Researcher: This site on a nucleotidyltransferase from Cyanobacteriota sets nonpolar side chains among charged ones. How does a binder cover such a surface without burying charges that have no partner?

The target sequence is: MSSRTWKLRVRDILIAIESIRQRTSGLTYEAFSKNETLVDSILYKYVVIGEAARQIPEEIQKLAPDVPWRLMNDIRNVIAHEYFQVRLDIVWQGIHEELPLLVEPLQHLLESEAED

The starting minibinder, 76 residues long, is: MSSIIKRFLLMVLSLVLSAGNPGVEDKLYNAPEELADMDVDDLFERLKELAKDNGVEPILAKFIRYYRKMKRERRR

Structure prediction before any mutation:
């Protein structure tokens, strides 16, 4: 995979995280959990994030070892199971606690490659 | 640093364990700060006990192996 292609996947992750933030901004958990269309769109964004992470080559992933590349795909796999009952309160905390932690190291990854 | 990986590991484990055992995730997820401060090996032993009690030990073993691989790759 060329350097331009993996950078697109990293940007896909960052764009998905920002989209999730914007779509849930100002909501309570109750409002989020009762909006079936919003919930489905957020779950799809988690799938996008995990799939994009999976497509990034291992040699690039090693440049950002603090990013949980495999676990991002594992979240996708859990959500994608058709019979799997996804707890929305866990998804909700991921929106506000876990996903934002990815932004800085992913941005740093894009900048570090440019320095080389 | 390792806190990002720990938080995501706890999130994945909570999602997986809650699928078949609704009561187990409350012990893991409702105390994330307590678990985040715990030594990694102690955390894994606590999680193994919870998984045995709820019949999800094979799933947990996969995630522990992943975490240990990531920890080794971060060494100086």
């Amino acid at each position: 995979m060329s350097s331009r292609t993996w950078k697109l996947r990293v940007r896909d992750i960052l764009i998905a995280i920002e989209s999730i933030r914007q779509r849930t901004s100002g909501l309570t958990y109750e409002a989020f959990s009762k909006n079936e269309t919003l919930v489905d769109s957020i779950l799809y964004k988690y799938v996008v994030i995990g799939e994009a992470a999976r497509q990034i080559p291992e040699e690039i992933q090693k440049l950002a070892p603090d990013v949980p590349w495999r676990l991002m795909n594992d979240i996708r796999n859990v959500i994608a199971h058709e019979y799997f009952q996804v707890r929305l309160d866990i998804v909700w905390q991921g929106i506000h606690e876990e996903l934002p932690l990815l932004v800085e190291p992913l941005q740093h990854l894009l900048e570090s490659e440019a320095e080389d | 640093m390792s806190s990002i990986i720990k938080r995501f590991l706890l999130m994945v484990l909570s999602l997986v364990l809650s699928a078949g055992n609704p009561g187990v995730e409350d012990k893991l997820y409702n105390a994330p700060e307590e678990l985040a401060d715990m030594d990694v090996d102690d955390l894994f032993e606590r999680l193994k006990e919870l998984a045995k009690d709820n019949g999800v030990e094979p799933i947990l073993a996969k995630f522990i192996r992943y975490y240990r691989k990531m920890k080794r790759e971060r060494r100086r």

Modeller: It starts with helix 1 against the nonpolar patch and helix 2 touching nearby polar residues. All structures and outcomes here are computed predictions that only experiments could confirm. Each step edits the binder and is compared with the parent sequence, the best design so far.

Researcher: Take leucine 9 to tyrosine, serine 14 to asparagine and leucine 15 to proline, all in helix 1. Leu9 touches target Leu71, and the others touch target Ile90. What happens?

Modeller: The design ranks worse and has no reliable predicted placement on the target. Proline may disrupt the helix, though its effect cannot be separated from the other edits.

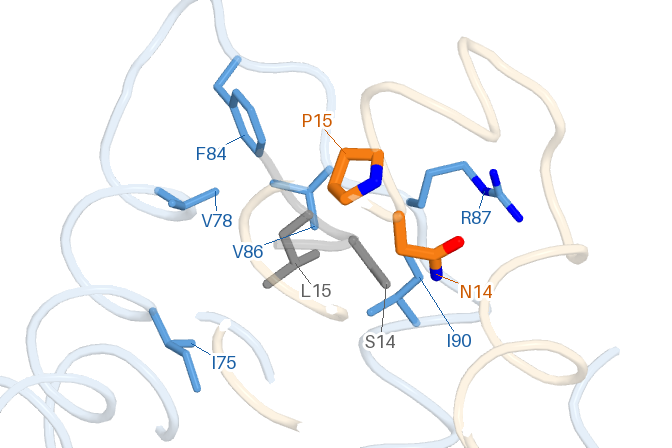
Leucine 15 to proline and serine 14 to asparagine, overlaid on the parent pose near target Arg87 and Ile90, with old side chains gray, new ones orange and target residues blue. Throughout, dashed lines are the polar contacts of just the one model drawn; some don't hold up in repeat predictions, and the text doesn't count them.

Researcher: What about phenylalanine 8 to leucine with glutamate 25 to glutamine? Phe8 in helix 1 nestles among target Pro68, Leu71, Met72, Ile75, Glu98, Leu99 and Leu102. Glu25 in helix 2 forms a salt bridge with target Arg87.

Modeller: That ranks lower, and the binding geometry becomes uncertain. Leucine may underfill the pocket, while glutamine gives up the bridge's negative charge.

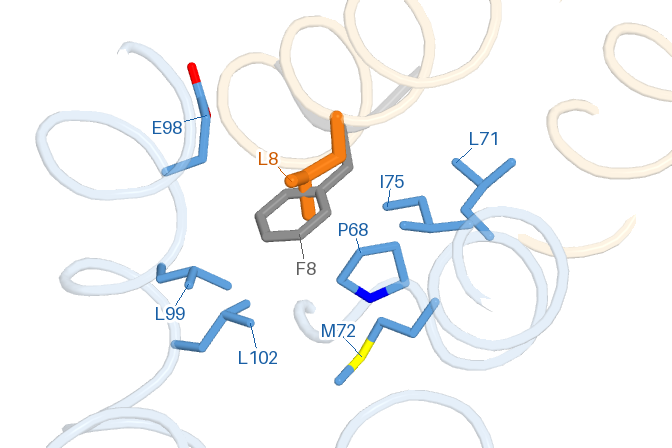
Phenylalanine 8 to leucine among target Leu71, Met72 and Leu99.

Researcher: And phenylalanine 8 to histidine in that pocket, with serine 18 to asparagine, where the serine meets target Arg87?

Modeller: It is inferior by the score, with no dependable contacts to inspect. Histidine keeps a ring, but a smaller, polar one that probably suits these nonpolar surroundings less.

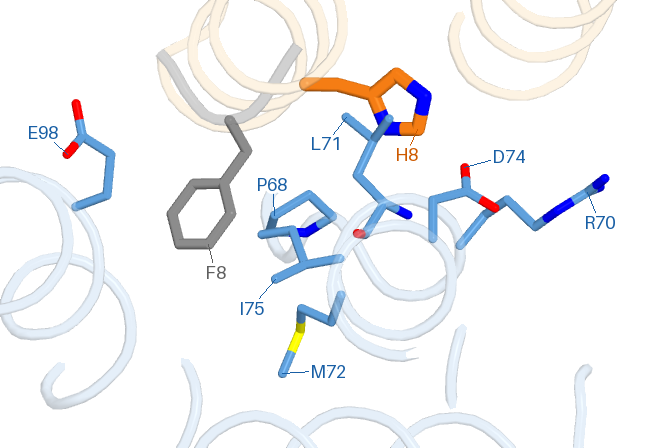
Phenylalanine 8 to histidine, overlaid on the parent pose near target Leu71, Met72 and Ile75.

Researcher: Binder Arg7 in helix 1 forms salt bridges with target Glu97 and Glu98. How does arginine 7 to tyrosine fare alongside glutamate 25 to glutamine?

Modeller: The pair ranks worse, leaving the binder's position unresolved. Both edits remove a charge that complements the target, a plausible reason.

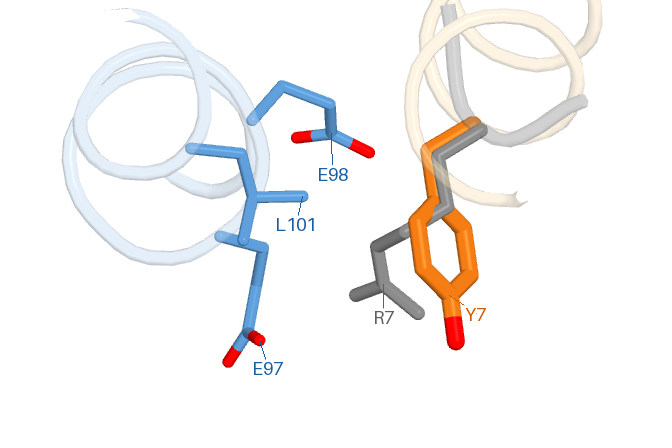
Arginine 7 to tyrosine beside target Glu97 and Glu98.

Researcher: Suppose glutamate 25 to glutamine comes with isoleucine 5 to threonine and leucine 15 to aspartate. Ile5 rests against target Asp66 and Pro68, and Leu15 against target Ile90.

Modeller: This ranks lower, and no clear arrangement emerges. Aspartate would be costly to strip of water beside an isoleucine, but any of these edits could contribute.

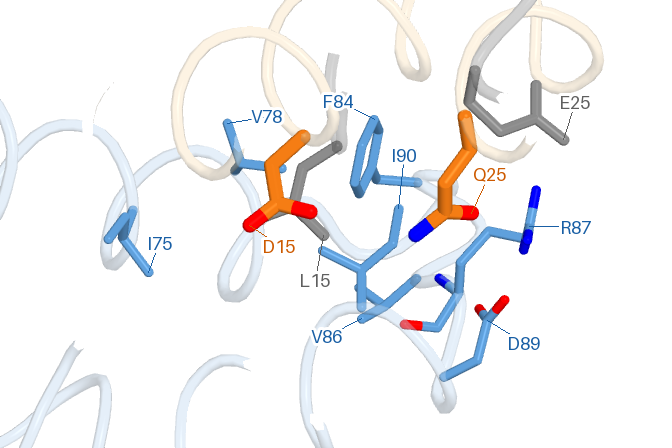
Leucine 15 to aspartate and glutamate 25 to glutamine, overlaid on the parent pose near target Arg87 and Ile90.

Researcher: What of arginine 7 to phenylalanine, facing the target's glutamates, with tyrosine 66 to arginine? Tyr66, in helix 4, has no consistent target contact.

Modeller: The variant is inferior by the score and cannot be placed reliably. Phenylalanine cannot form salt bridges, and an arginine added elsewhere apparently does not compensate.

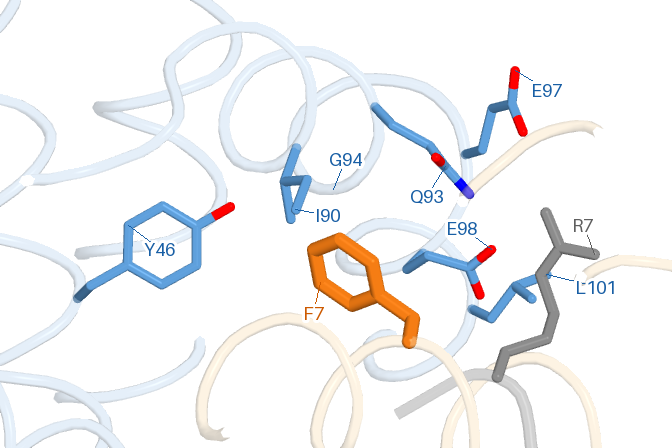
Arginine 7 to phenylalanine near target Glu97, Glu98 and Leu101.

Researcher: Consider isoleucine 5 to leucine, arginine 7 to asparagine and valine 12 to isoleucine, all in helix 1. Val12 lies against target Leu71, Asp74 and Ile75.

Modeller: Together they rank worse, with the interface undefined. Losing the arginine's charge is again a suspect, although the altered nonpolar shapes may matter too.

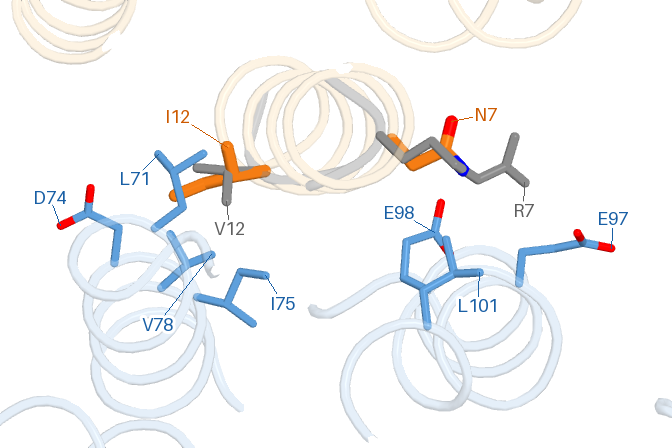
Valine 12 to isoleucine and arginine 7 to asparagine near target Ile75, Glu97 and Glu98.

Researcher: How does phenylalanine 8 to methionine do alone in the pocket?

Modeller: It ranks lower and yields no trustworthy placement. Methionine is also hydrophobic, so this isolated edit suggests that the ring's flat, rigid bulk matters.

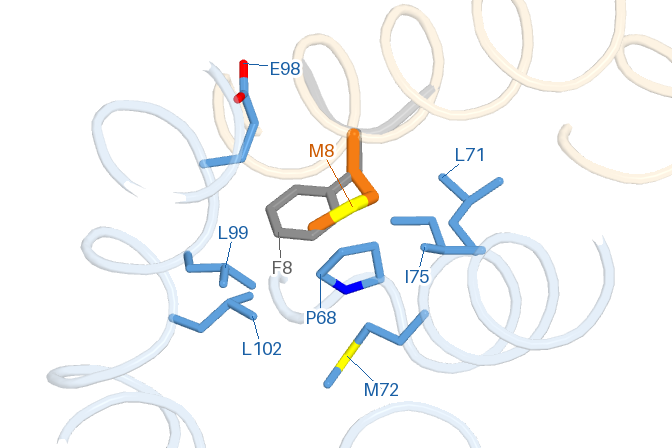
Phenylalanine 8 to methionine among target Met72, Leu99 and Leu102.

Researcher: Now take isoleucine 4 to valine, methionine 11 to tyrosine and valine 12 to alanine. Along helix 1, Ile4 touches target Pro68 and Leu101, and Met11 touches target Tyr46, Ile75, Gly94 and Glu98.

Modeller: That step ranks worse, and its contacts are uncertain. Shrinking two side chains while making another bulkier may spoil the helix's fit.

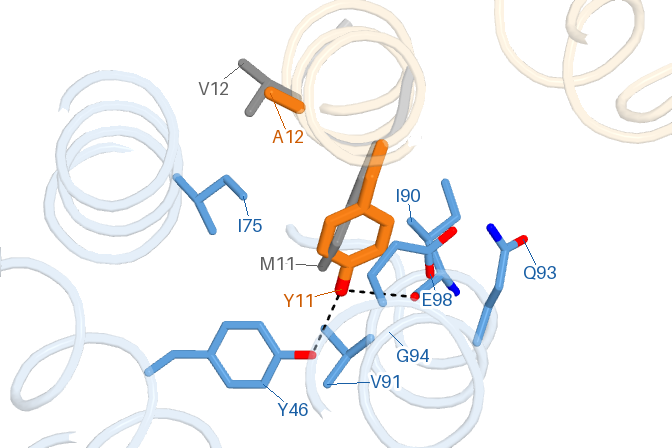
Methionine 11 to tyrosine and valine 12 to alanine near target Tyr46, Ile75 and Gly94.

Researcher: What if isoleucine 4 to phenylalanine, beside target Leu101, joins arginine 7 to tyrosine and glutamate 25 to glutamine?

Modeller: The result is inferior by the score, without a settled orientation. A larger nonpolar side chain does not appear to offset the missing salt bridges.

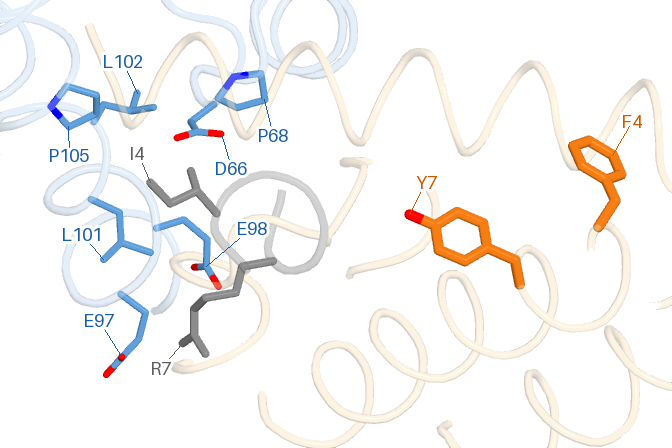
Isoleucine 4 to phenylalanine and arginine 7 to tyrosine, overlaid on the parent pose near target Pro68, Glu98 and Leu101.

Researcher: And phenylalanine 8 to histidine in the pocket, with tyrosine 66 to aspartate outside the current interface?

Modeller: It ranks lower, and the complex is poorly defined. Polarity in the pocket is a likely cost, though the aspartate's share is unknown.

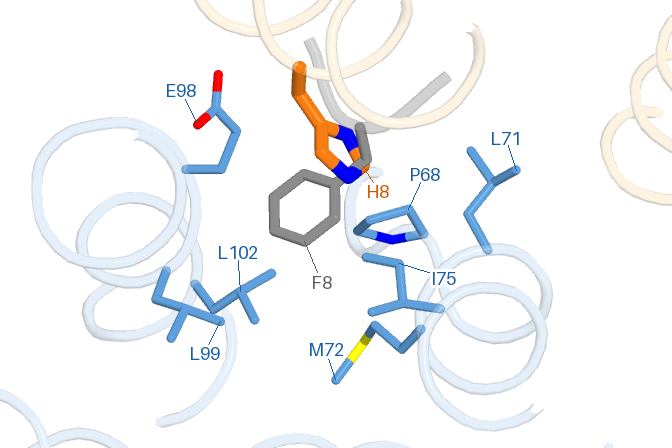
Phenylalanine 8 to histidine, overlaid on the parent pose near target Met72, Leu99 and Leu102.

Researcher: How about valine 12 to leucine with phenylalanine 63 to tyrosine? Val12 meets target Leu71, Asp74 and Ile75, while Phe63 in helix 4 has no regular target partner.

Modeller: This ranks better and becomes the parent sequence. Leu12 lies against target Asp74 and Ile75, and Tyr63 reaches target Leu71. Drawing helix 4 onto the patch may help, but neither edit can be credited alone.

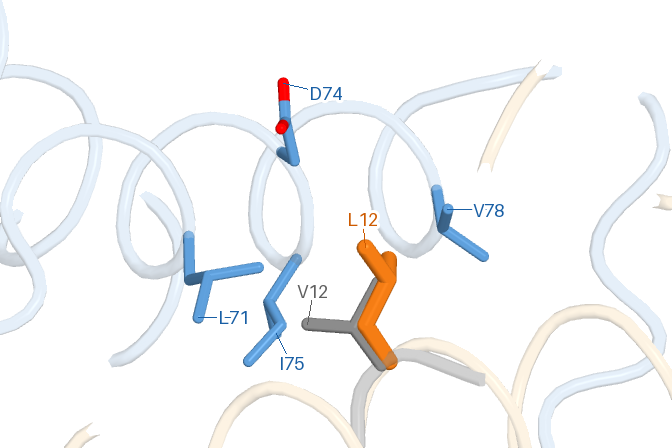
Valine 12 to leucine beside target Leu71, Asp74 and Ile75.

Researcher: Next come alanine 19 to valine in a loop, and proline 22 to aspartate and tyrosine 29 to methionine in helix 2. Only Tyr29 consistently touches the target, at Asp89, Ile90 and Gln93.

Modeller: The design ranks about the same, so the parent sequence stays. Val19 reaches target Glu82, Met29 keeps target Ile90 and Gln93 but loses Asp89, and Asp22 finds no lasting partner. Gains and losses may cancel.

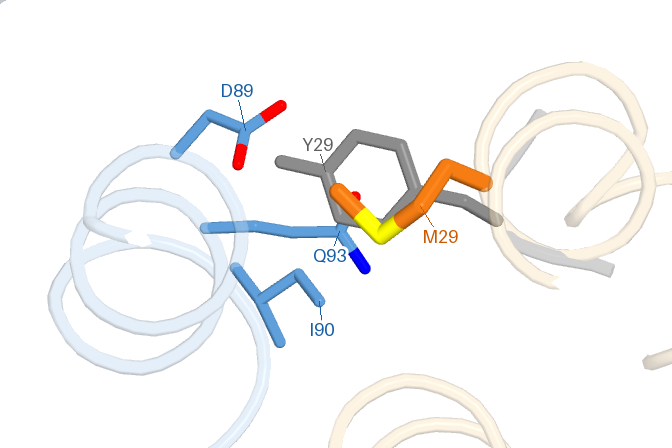
Tyrosine 29 to methionine beside target Asp89, Ile90 and Gln93.

Researcher: What does glutamate 73 to leucine do? This helix 4 glutamate pairs with target Lys62 but also sits near target Glu58.

Modeller: It is about level by the score and is not kept. Leu73 has no stable target contact, while binder Tyr63 gains one with target Asp74. Removing an attraction and a repulsion together may balance out.

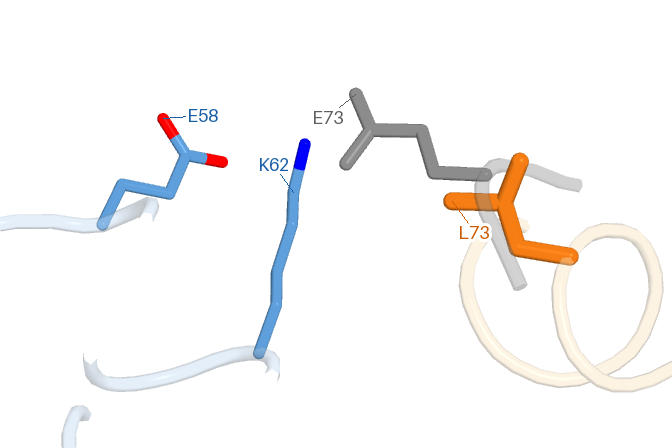
Glutamate 73 to leucine near target Glu58 and Lys62.

Researcher: And next door, arginine 74 to tyrosine, where the arginine leans on target Pro65?

Modeller: The ranking is essentially unchanged, and the parent sequence stands. Tyrosine touches the same proline, suggesting that this contact needs no charge.

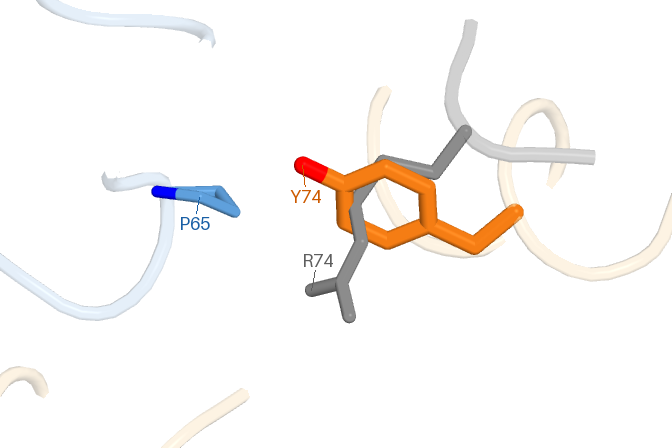
Arginine 74 to tyrosine near target Pro65, with the old binder overlaid on the new pose.

Researcher: Consider isoleucine 5 to valine, glutamate 25 to alanine and proline 32 to tyrosine. Ile5 touches target Asp66 and Pro68, Glu25 pairs with target Arg87, and Pro32 in helix 2 has no persistent target contact.

Modeller: This ranks far higher, and all three edits carry forward. Tyr32 lies against target Gln93 and Glu98, hydrogen bonding to the latter. Val5 keeps target Pro68, and Ala25 only grazes target Arg87. Binder Tyr63 gains target Arg70, while Met11 loses target Tyr46 and Gly94, and Leu15 loses target Ile75. The new tyrosine contacts and removal of a helical proline could explain the gain, but no edit is isolated.

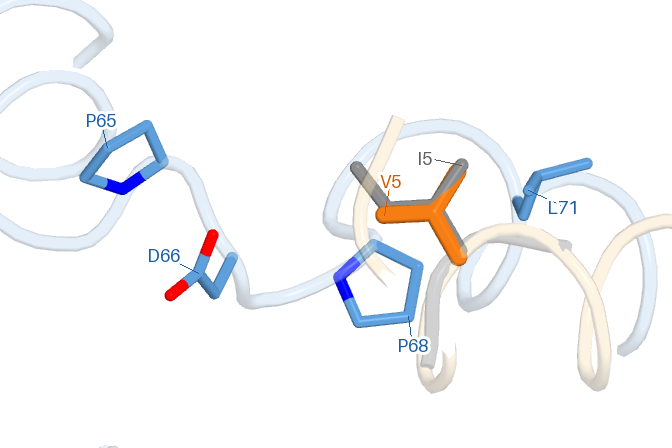
Isoleucine 5 to valine near target Asp66 and Pro68.

Researcher: What about alanine 19 to valine by itself? The loop alanine now just brushes target Glu82 and Gln85.

Modeller: It is superior by the score and enters the parent sequence. Val19 sits against target Glu82. In helix 4, Tyr66 hydrogen bonds to target Arg70, and Tyr67 touches target Leu71 and hydrogen bonds to target Asp74, while Tyr63 loses its contacts with those residues. The larger loop residue may shift how the binder sits. Its earlier, neutral showing involved companion edits and a different parent sequence.

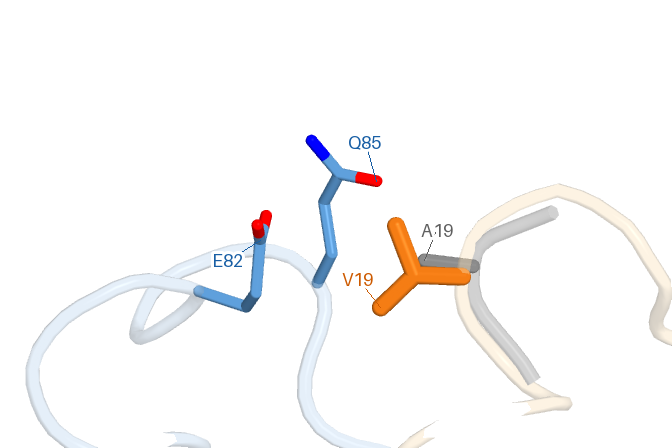
Alanine 19 to valine beside target Glu82 and Gln85.

Researcher: Take isoleucine 4 to valine with proline 22 to aspartate. Ile4 contacts target Pro68 and Leu101, and Pro22 scarcely reaches target Arg87.

Modeller: The pair ranks worse and is dropped. Val4 keeps the same partners, and Asp22 forms no salt bridge with target Arg87. Binder Met11 regains target Tyr46 and Gly94, and Ala25 meets target Arg87, but Leu12 and Tyr67 lose target Leu71, and Tyr67 loses its hydrogen bond. Those losses may matter, since contacts at the edited positions explain little.

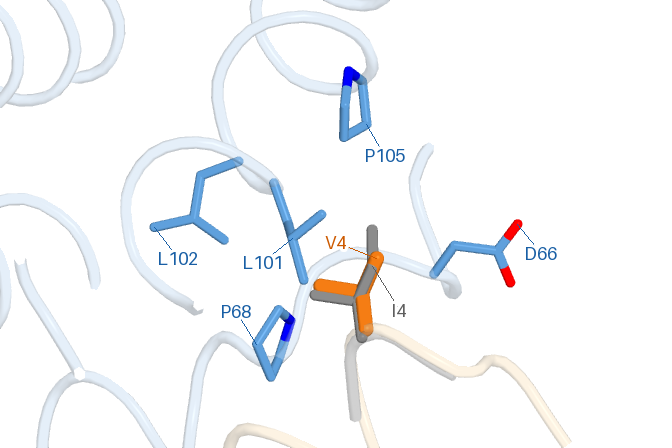
Isoleucine 4 to valine near target Pro68 and Leu101.

Researcher: How do phenylalanine 8 to tyrosine, alanine 25 to valine and tyrosine 32 to phenylalanine fare? Phe8 fills the pocket, Ala25 skims target Arg87, and Tyr32 touches target Gln93 and hydrogen bonds to target Glu98.

Modeller: They rank far lower. Tyr8 stays in the pocket, hydrogen bonding to the backbone of target Glu98 and Leu99, and Val25 contacts target Arg87. Phe32 still touches target Glu98 but loses the hydrogen bond and target Gln93. Binder Tyr66 and Tyr67 lose their hydrogen bonds too, and binder Lys62 approaches the similarly charged target Arg70. Burying one hydroxyl while removing another from its partner may be costly, though the effects are entangled.

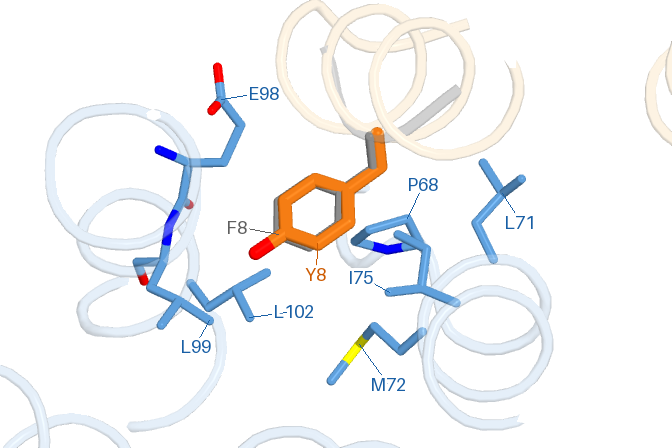
Phenylalanine 8 to tyrosine among target Met72, Glu98 and Leu99.

Researcher: Which design is best overall?

Modeller: The one carrying isoleucine 5 to valine, valine 12 to leucine, alanine 19 to valine, glutamate 25 to alanine, proline 32 to tyrosine and phenylalanine 63 to tyrosine. It ranks far better than the start, with a confidently predicted interface.

Its sequence is: MSSIVKRFLLMLLSLVLSVGNPGVADKLYNAYEELADMDVDDLFERLKELAKDNGVEPILAKYIRYYRKMKRERRR

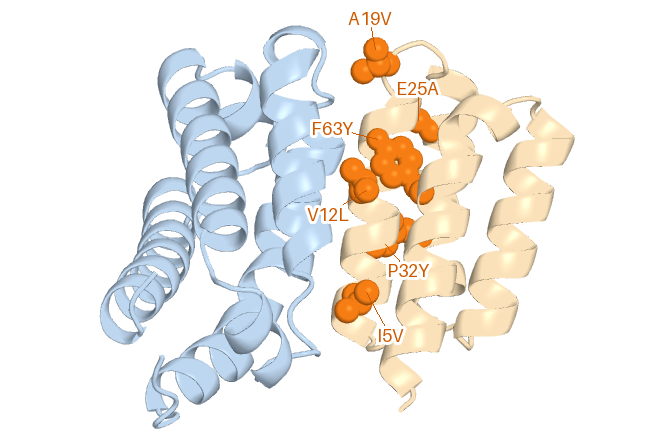
The whole final complex, with the target pale blue, the binder pale orange and side chains that differ from the start as orange spheres.

Researcher: So what does this target want from a binder?

Modeller: The predictions favor a nonpolar helix face centered on Phe8, in the pocket around target Met72, Leu99 and Leu102. Binder Ile4, Val5, Leu9, Met11, Leu12 and Leu15 extend that face, and Val19 adds loop packing against target Glu82.

Around it, they favor complementary charges and tyrosines that both pack and hydrogen bond: Arg7 for target Glu97 and Glu98, Tyr32 for target Glu98, Tyr66 for target Arg70 and Tyr67 for target Asp74. Binder Glu25 appears dispensable, with Asp26 pairing with target Arg87 in the best design.

They disfavor replacing Phe8 with anything tried here. On the weaker evidence of combined edits, they also argue against removing the charge of Arg7, shortening Ile4, taking the hydroxyl from Tyr32, or putting proline or aspartate in place of Leu15.